How can a protein grip a patch where greasy side chains lie among charged ones and exposed backbone? It must cover the nonpolar surface without stranding polar groups that would otherwise bond to water. Here the patch spans a helix, a loop and a neighboring strand of a HlyU family transcriptional regulator from Neptunomonas, and the binder is a 117-residue nanobody.

Target sequence: MSIINILTSLFSTKESREKNYQTEQYKGYVITAQPLSENGQYRINGTVTKDELSHNFIRADQFPSEALCQQETFRKAKLLIDQQGDSLFN

Starting nanobody: QLQLVESGGGLVQAGGSLRLSCTASGSVYSMGWFRQGPGKEREFVAYIFISDGIIYYADSVKGRFTISRDNAKNTLYLQMNSLKSEDTAVYYCAANEGVTGYGEYVWGKGTRVTVSS

A model of the two together, with the target as the first chain:
């Protein structure tokens, strides 16, 4: 086992999705998924923006992968947008 | 302690099908399948949240793989159709323990799938 293998793994993740947060447009809003890394798991953290206004939301749900957490963040954001619309920014 | 036991892996020709199973020893909030191919990072394949029934698939498997669950047997299935050589991997079952979503994530030992041409 070599330290080189460990370092190579760390450097290969610099192209990981954690640097390139995913965004999605939905009904005129922009959703940004920014998972919080905690103890080897990921918690939902997202931001909904429109016209320089923003609303951040965090959920207790934790997931074993960043990609799954991103997808669930988008789903919950769309529910918030459908339920509240511009009231998210009040 | 929650335990996950996978089965159903094996050798299959390209274009073929396999069905993987994962039985959980206790309550789970969510369950899914991940895989790690040769020289690759572990990647998400398919995942289900038990309470609302929401299912997610990786883009690379949409339309070919189907996740399903037998609640009475506490067993998660992955039906894999139209298999490709790129699907060769060790497939891992993972679950969030308990009923609240605040439990620990638990991983199975994996089951090997090899797709030959």
């Amino acid at each position: 086992m070599s330290i080189i293998n460990i370092l190579t793994s760390l450097f290969s993740t610099k192209e990981s999705r954690e640097k390139n947060y995913q965004t999605e447009q939905y009904k005129g809003y922009v959703i940004t998924a920014q998972p919080l890394s905690e103890n080897g798991q990921y918690r939902i953290n997202g931001t909904v923006t429109k016209d320089e206004l923003s609303h951040n939301f965090i959920r207790a749900d934790q997931f074993p992968s960043e990609a799954l957490c991103q997808q669930e963040t988008f789903r919950k954001a769309k529910l918030l947008i459908d339920q509240q619309g511009d009231s998210l920014f009040n | 302690q929650l335990q996950l036991v996978e089965s159903g892996g094996g050798l299959v020709q390209a274009g073929g099908s396999l069905r993987l199973s994962c039985t959980a020893s206790g309550s789970v909030y969510s369950m899914g399948w991940f895989r790690q191919g040769p020289g690759k990072e572990r990647e998400f394949v398919a995942y289900i949240f038990i309470s609302d029934g929401i299912i997610y698939y990786a883009d690379s498997v949409k339309g070919r793989f189907t996740i399903s669950r037998d609640n009475a047997k506490n067993t998660l299935y992955l039906q894999m159709n139209s298999l490709k050589s790129e699907d060769t991997a060790v497939y891992y079952c993972a679950a969030n323990e308990g009923v609240t979503g605040y439990g620990e994530y638990v991983w199975g030992k994996g089951t090997r799938v090899t797709v030959s041409s």

All structures and binding outcomes here are computed predictions, not measurements. Numbering runs sequentially along each chain, not by an antibody scheme. Each variant is made from and compared with the running best, initially the starting nanobody.

## Variant 1

Q: Is predicted binding lost with Tyr102Ser and Glu104Pro?

A: Yes, predicted binding declines. Beforehand, Tyr102 rests on target Ala60 and Glu104 grazes target Gln41; afterward, the binder cannot be placed reliably. Proline may restrict the binder's loop, but this pair cannot separate the two effects.

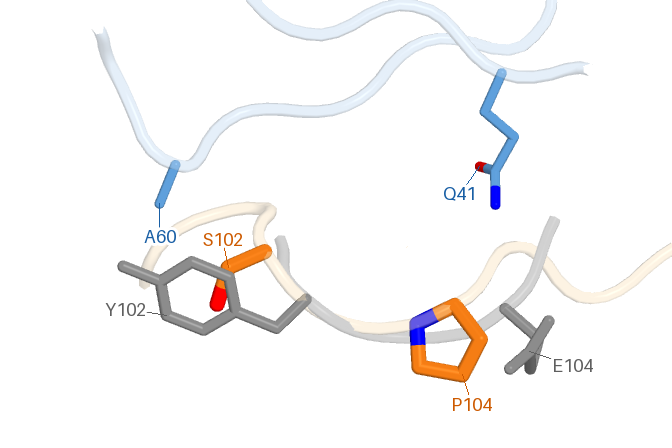
Tyr102Ser and Glu104Pro near target Gln41 and Ala60, with old side chains gray, new ones orange and target residues blue. Here and below, any dashes link polar atoms that lie close in one sampled model; the discussion ignores those that don't recur across predictions.

## Variant 2

Q: Determine whether modelled binding rises after Phe49Ser.

A: No, it is predicted to fall. Phe49 lies against target Phe63, and serine yields no dependable complex. A small polar group probably leaves that nonpolar surface poorly covered.

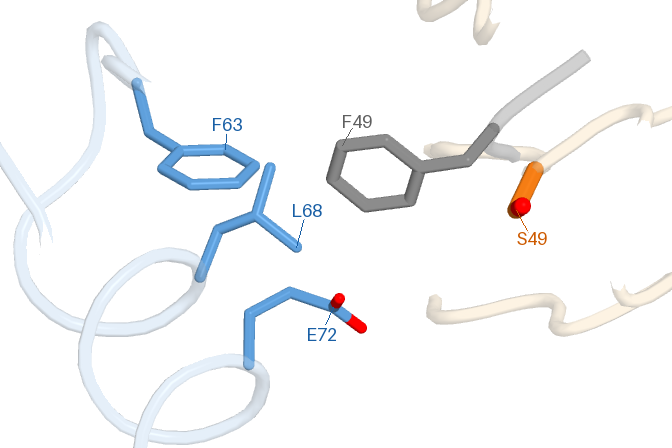
Phe49Ser with target Phe63, Leu68 and Glu72.

## Variant 3

Q: Assess whether the Tyr56Pro variant is likely to gain or lose affinity.

A: It is expected to lose affinity. Tyr56 covers target Leu68, Gln71 and Glu72 and hydrogen-bonds to Glu72 and Arg75. Proline offers neither aromatic ring nor hydroxyl, which may explain why the binder's placement becomes uncertain.

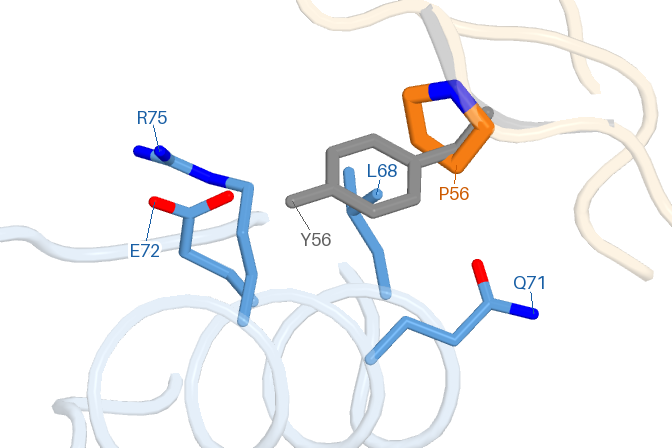
Tyr56Pro, laid onto the earlier design's pose, with target Leu68, Gln71, Glu72 and Arg75.

## Variant 4

Q: Does Tyr56Phe disrupt the binder's modelled association with the target?

A: Yes, predicted association is disrupted. The ring survives, yet no convincing arrangement emerges. Since only the hydroxyl is removed, its hydrogen bonds to target Glu72 and Arg75 appear to matter.

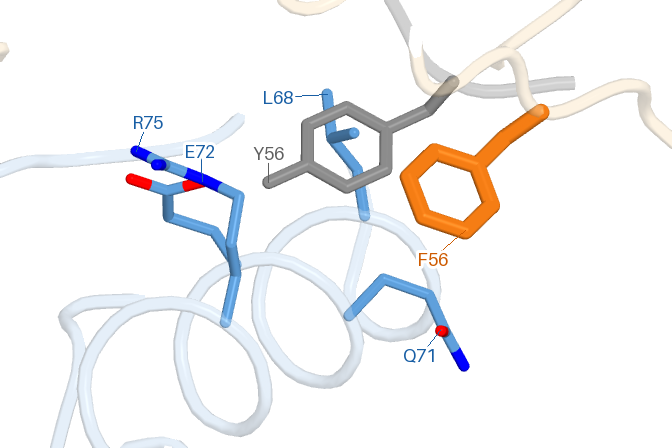
Tyr56Phe with target Leu68, Gln71, Glu72 and Arg75.

## Variant 5

Q: Is predicted binding lost with Tyr105Gly?

A: Yes, computed binding declines. Tyr105 nestles against target Gln41, Gln62, Phe63 and Pro64, hydrogen-bonding to the backbone of Gln62 and Phe63. Glycine gives no trustworthy fit, plausibly because it removes the side chain and loosens the binder's loop.

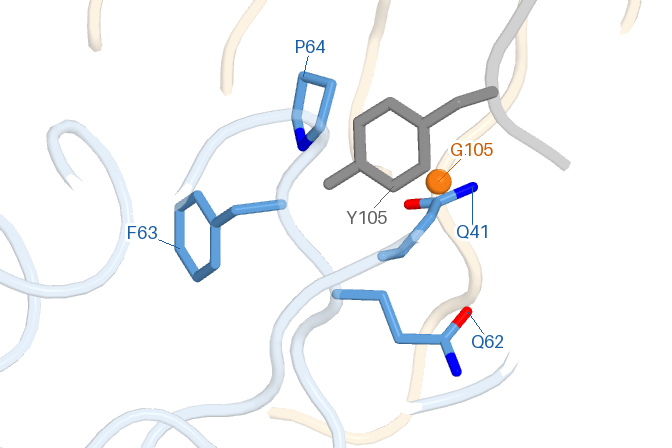
Tyr105Gly with target Gln41, Gln62, Phe63 and Pro64.

## Variant 6

Q: Determine whether modelled binding rises after Tyr47Lys.

A: No, modelled binding falls. Tyr47 presses on Leu68 of the target helix, while the lysine variant has no clear placement. A flexible, charged side chain is probably a poor cover for leucine.

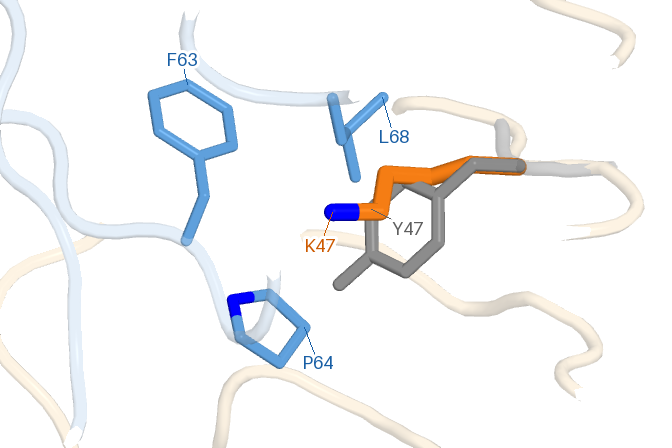
Tyr47Lys, superimposed on the earlier design's pose, with target Phe63, Pro64 and Leu68.

## Variant 7

Q: Assess whether the Phe49Leu variant is likely to gain or lose affinity.

A: A large gain is predicted, making this the running best. Where phenylalanine leaned on target Phe63, leucine only brushes Phe63, Glu72 and Arg75. Elsewhere, binder Phe44 gains contact with target Ala67, and binder Tyr57 gains a backbone hydrogen bond to target Gln71, although binder Asp52 approaches the like-charged target Glu72. A slimmer but still nonpolar side chain may let the surrounding surfaces settle together.

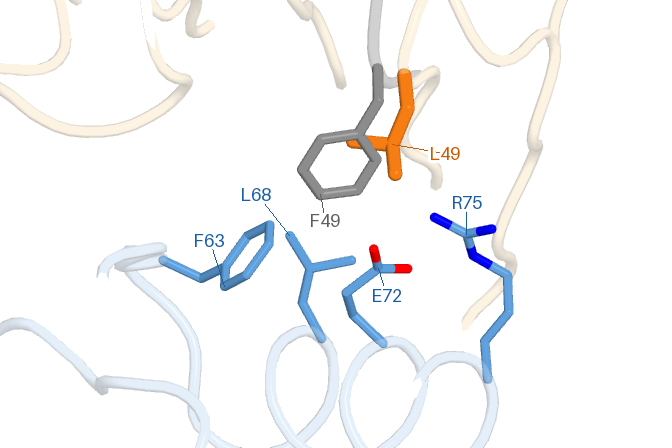
Phe49Leu with target Phe63, Leu68, Glu72 and Arg75.

## Variant 8

Q: Does Asp52Tyr disrupt the modelled association?

A: No, predicted association is about the same, and the swap is not kept. Asp52 forms a salt bridge with target Arg75 but sits near target Glu72; tyrosine makes no lasting contact. Losing an attraction and a repulsion together may roughly cancel.

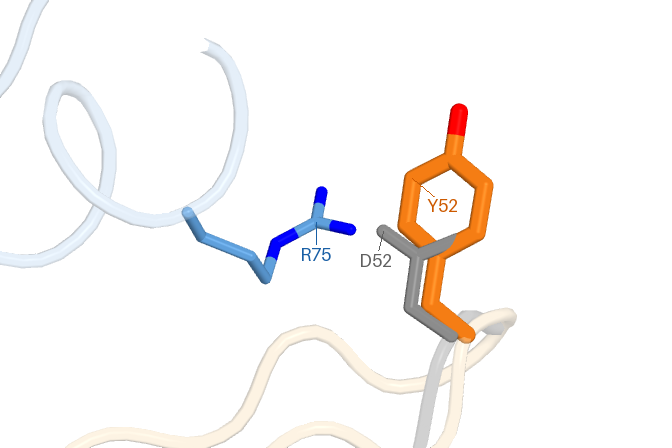
Asp52Tyr with target Arg75.

## Variant 9

Q: Is predicted binding lost with Tyr102Ser alone?

A: No, it is predicted to be preserved, though the running best keeps tyrosine. Firm contact with target Ala60 fades to a light touch, so the ring seems dispensable. This casts suspicion on Glu104Pro in variant 1, although that design also had Phe49.

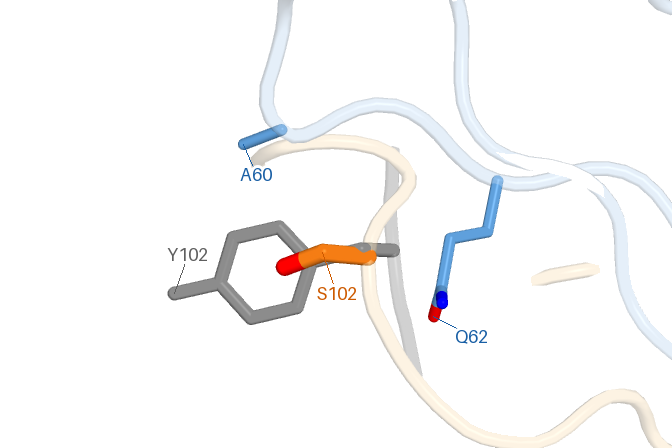
Tyr102Ser with target Ala60 and Gln62.

## Variant 10

Q: Determine whether modelled binding rises after Ile54Leu and Gly103Val.

A: No, modelled binding falls sharply. Ile54 lies along target Arg75 and Gly103 skims target Gln41, but the new pair gives no reliable complex. Altered branching at 54 or a bulkier, stiffer loop at 103 could be responsible.

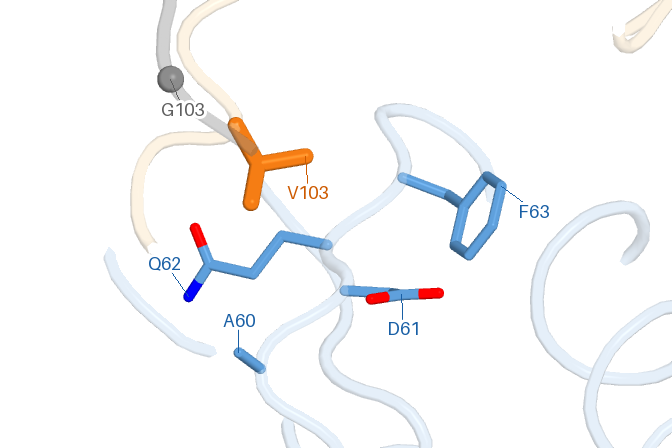
Gly103Val with target Ala60, Asp61, Gln62 and Phe63.

## Variant 11

Q: Assess whether the Ile54Glu variant is likely to gain or lose affinity.

A: A large loss is expected. Glutamate might seem a natural partner for target Arg75, yet the binder's position becomes unresolved. Isoleucine probably suits the arginine's hydrocarbon stem, whereas another acid could crowd negative charge near binder Asp52 and target Glu72.

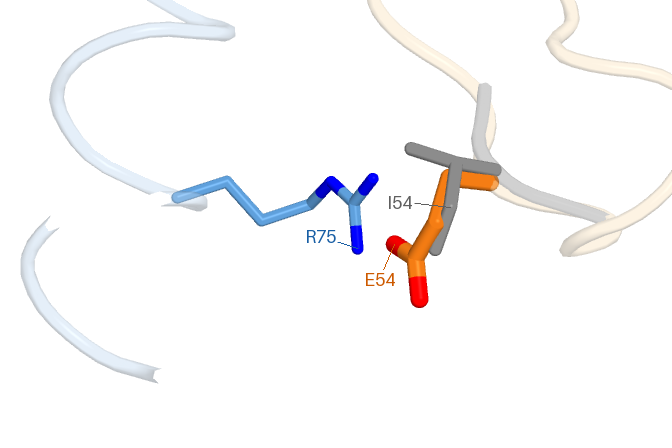
Ile54Glu with target Arg75.

## Variant 12

Q: Do Tyr47Leu and Leu49Arg disrupt the modelled association?

A: Yes, predicted association is severely disrupted. Tyr47 covers target Leu68 and Leu49 borders target Phe63, Glu72 and Arg75; with both replaced, no credible fit remains. Losing the ring or burying a positive charge near Arg75 could each hurt.

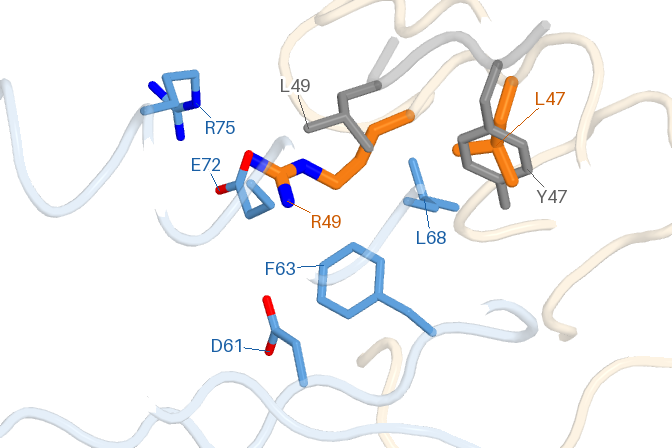
Tyr47Leu and Leu49Arg with target Phe63, Leu68, Glu72 and Arg75.

## Variant 13

Q: Is predicted binding lost with Tyr105Met?

A: Yes, predicted binding declines steeply. Tyr105 sits against target Gln41, Phe63 and Pro64 and hydrogen-bonds to the Gln62 backbone. Methionine, like glycine, leaves the complex ill-defined, suggesting that nonpolar bulk cannot replace tyrosine's flat shape and bonding.

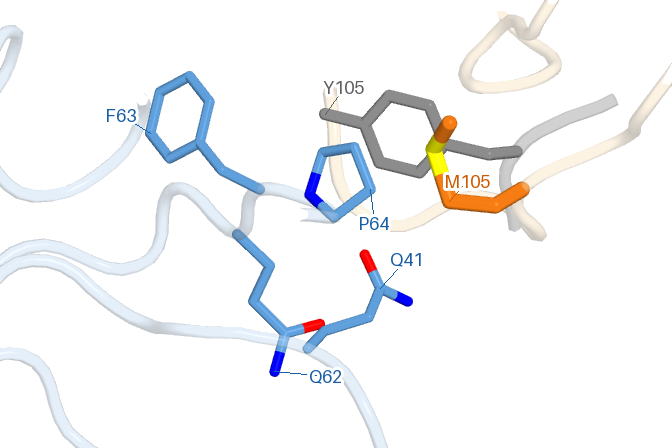
Tyr105Met with target Gln41, Gln62, Phe63 and Pro64.

## Variant 14

Q: Determine whether modelled binding rises after Leu49Val and Tyr102Gly.

A: No, computed binding falls greatly. Leu49's glancing contacts and Tyr102's contact with target Ala60 give way to an uncertain arrangement. Serine's tolerance at 102 hints that valine is too short at 49, but glycine could also slacken the loop.

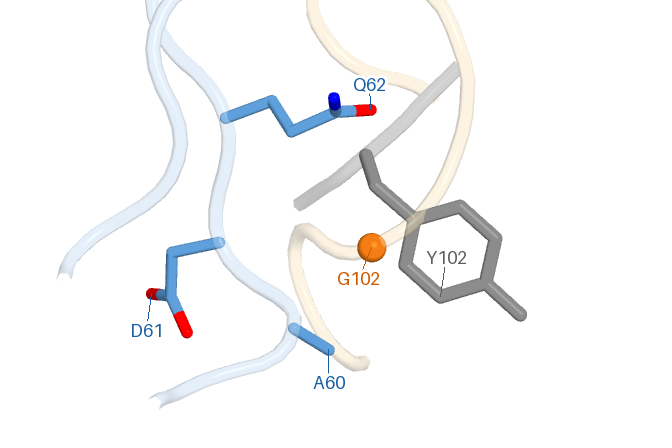
Tyr102Gly with target Ala60, Asp61 and Gln62.

## Variant 15

Q: Assess whether the Ile54Gln variant is likely to gain or lose affinity.

A: It is predicted to lose affinity. Glutamine still lies against target Arg75, but the interface shifts. Binder Tyr29 and Tyr105 gain hydrogen bonds to target Asp61 and Gln41, respectively, and binder Tyr47 reaches target Phe63. Meanwhile, binder Tyr57 loses its bond to target Gln71, and binder Asp52 moves away from target Glu72. These mixed changes do not clearly explain the loss.

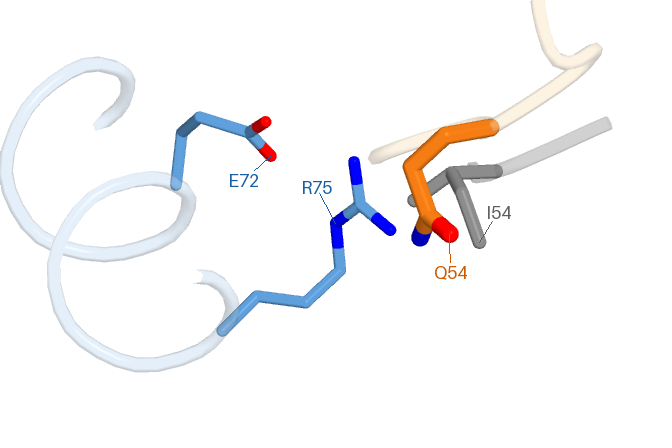
Ile54Gln with target Glu72 and Arg75.

## Variant 16

Q: Does Leu49His disrupt the modelled association?

A: Yes, computed association is badly disrupted. Leucine fits lightly beside target Phe63, Glu72 and Arg75, whereas histidine yields no dependable placement. A rigid, polar ring may combine the drawbacks of phenylalanine and serine.

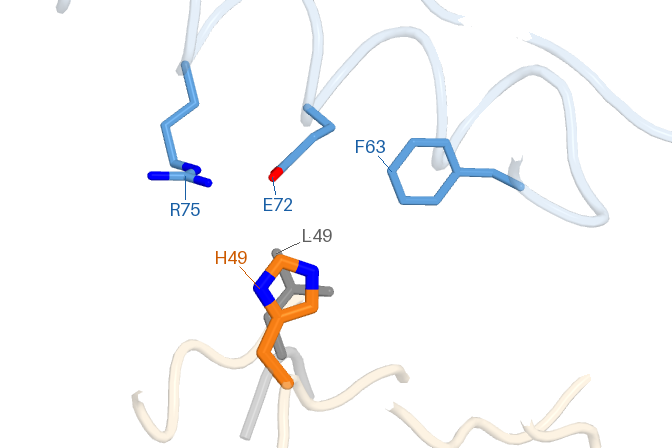
Leu49His with target Phe63, Glu72 and Arg75.

## Variant 17

Q: Is predicted binding lost with Glu97Arg?

A: No, predicted binding improves, and Arg97 joins Leu49 in the running best. Neither glutamate nor arginine steadily touches the target, so contacts do not explain the gain. Longer-range electrostatics or a change in loop shape might contribute.

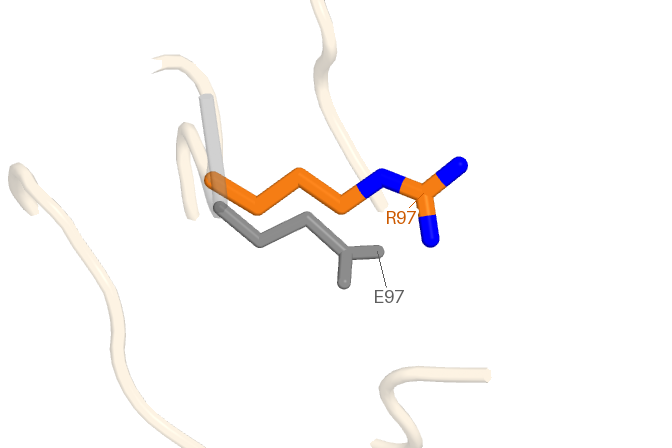
Glu97Arg, with no target residue close enough to be drawn.

## Variant 18

Q: Determine whether modelled binding rises after Tyr102Ser, now alongside Arg97.

A: No, modelled binding stays about flat, and tyrosine remains. Tyr102 rests on target Ala60, while serine merely grazes Ala60 and Gln62. Again, the ring appears to add little.

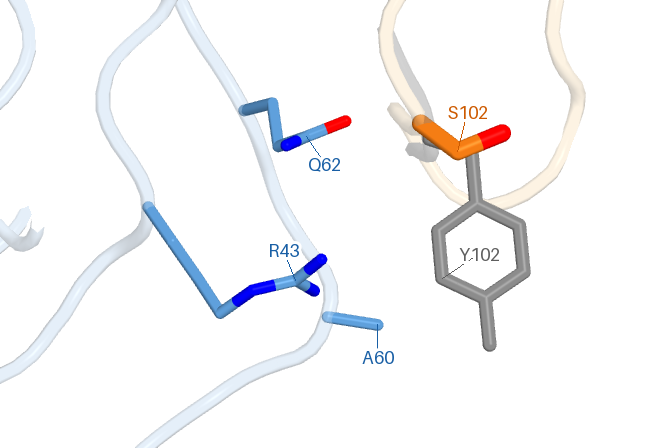
Tyr102Ser with target Arg43, Ala60 and Gln62.

## Variant 19

Q: Assess whether the variant with Gly103Asn and Glu104Asp is likely to gain or lose affinity.

A: It is expected to gain affinity, and both swaps are kept. Gly103 makes a backbone hydrogen bond to target Gln41; Asn103 instead bonds to the backbone of target Ala60 and Gln62 and rests against Gln62. Neither acid at 104 holds a steady contact. An amide suits exposed backbone, making asparagine a plausible contributor, but neither swap is tested alone.

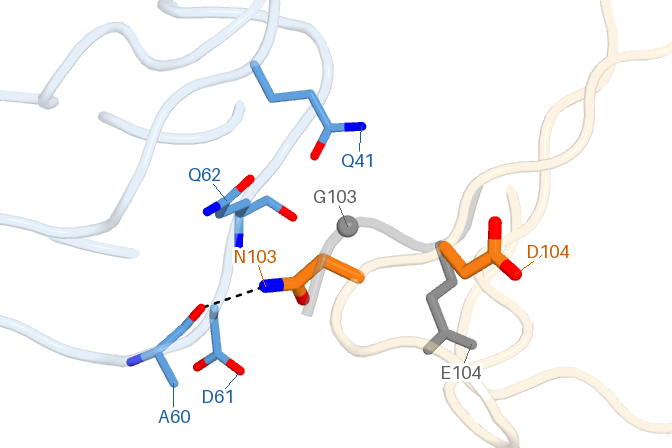
Gly103Asn and Glu104Asp with target Gln41, Ala60, Asp61 and Gln62.

## What the predictions favor

The overall best is variant 19, carrying Phe49Leu, Glu97Arg, Gly103Asn and Glu104Asp. It is predicted to bind far better than the start, with moderate confidence in its modelled interface.

Final nanobody: QLQLVESGGGLVQAGGSLRLSCTASGSVYSMGWFRQGPGKEREFVAYILISDGIIYYADSVKGRFTISRDNAKNTLYLQMNSLKSEDTAVYYCAANRGVTGYNDYVWGKGTRVTVSS

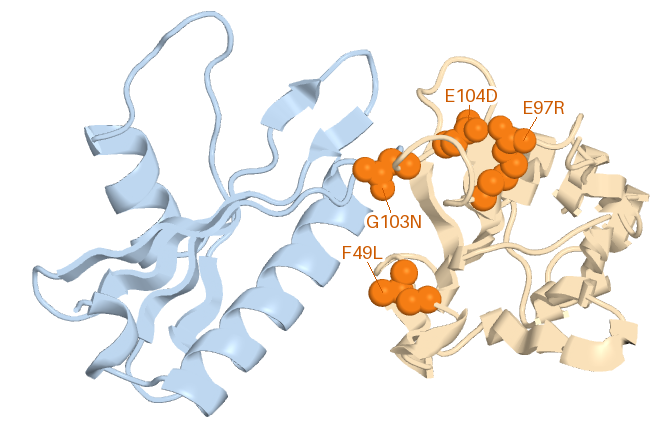
The whole final complex, with the target pale blue, the binder pale orange and side chains that differ from the start as orange spheres.

Against the target helix, the predictions favor binder Tyr47 over target Leu68, nonpolar Ile54 along target Arg75, and Tyr56 with its hydroxyl bonding to target Glu72 and Arg75. Against the target loop, they favor binder Tyr105 and the pairing of Asn103 with Asp104. Binder Phe34, Phe44 and Trp107 add aromatic packing, though no variant tests them.

Binder position 49 does best with a medium-sized, nonpolar leucine, despite its light contacts, and position 97 prefers arginine to glutamate. Positions 52 and 102 are more forgiving, accepting tyrosine and serine, respectively. The predictions argue against replacing the tyrosines at 56 and 105, putting lysine at 47, or placing polar side chains at 49 and 54, even where a nearby target charge seems to invite one.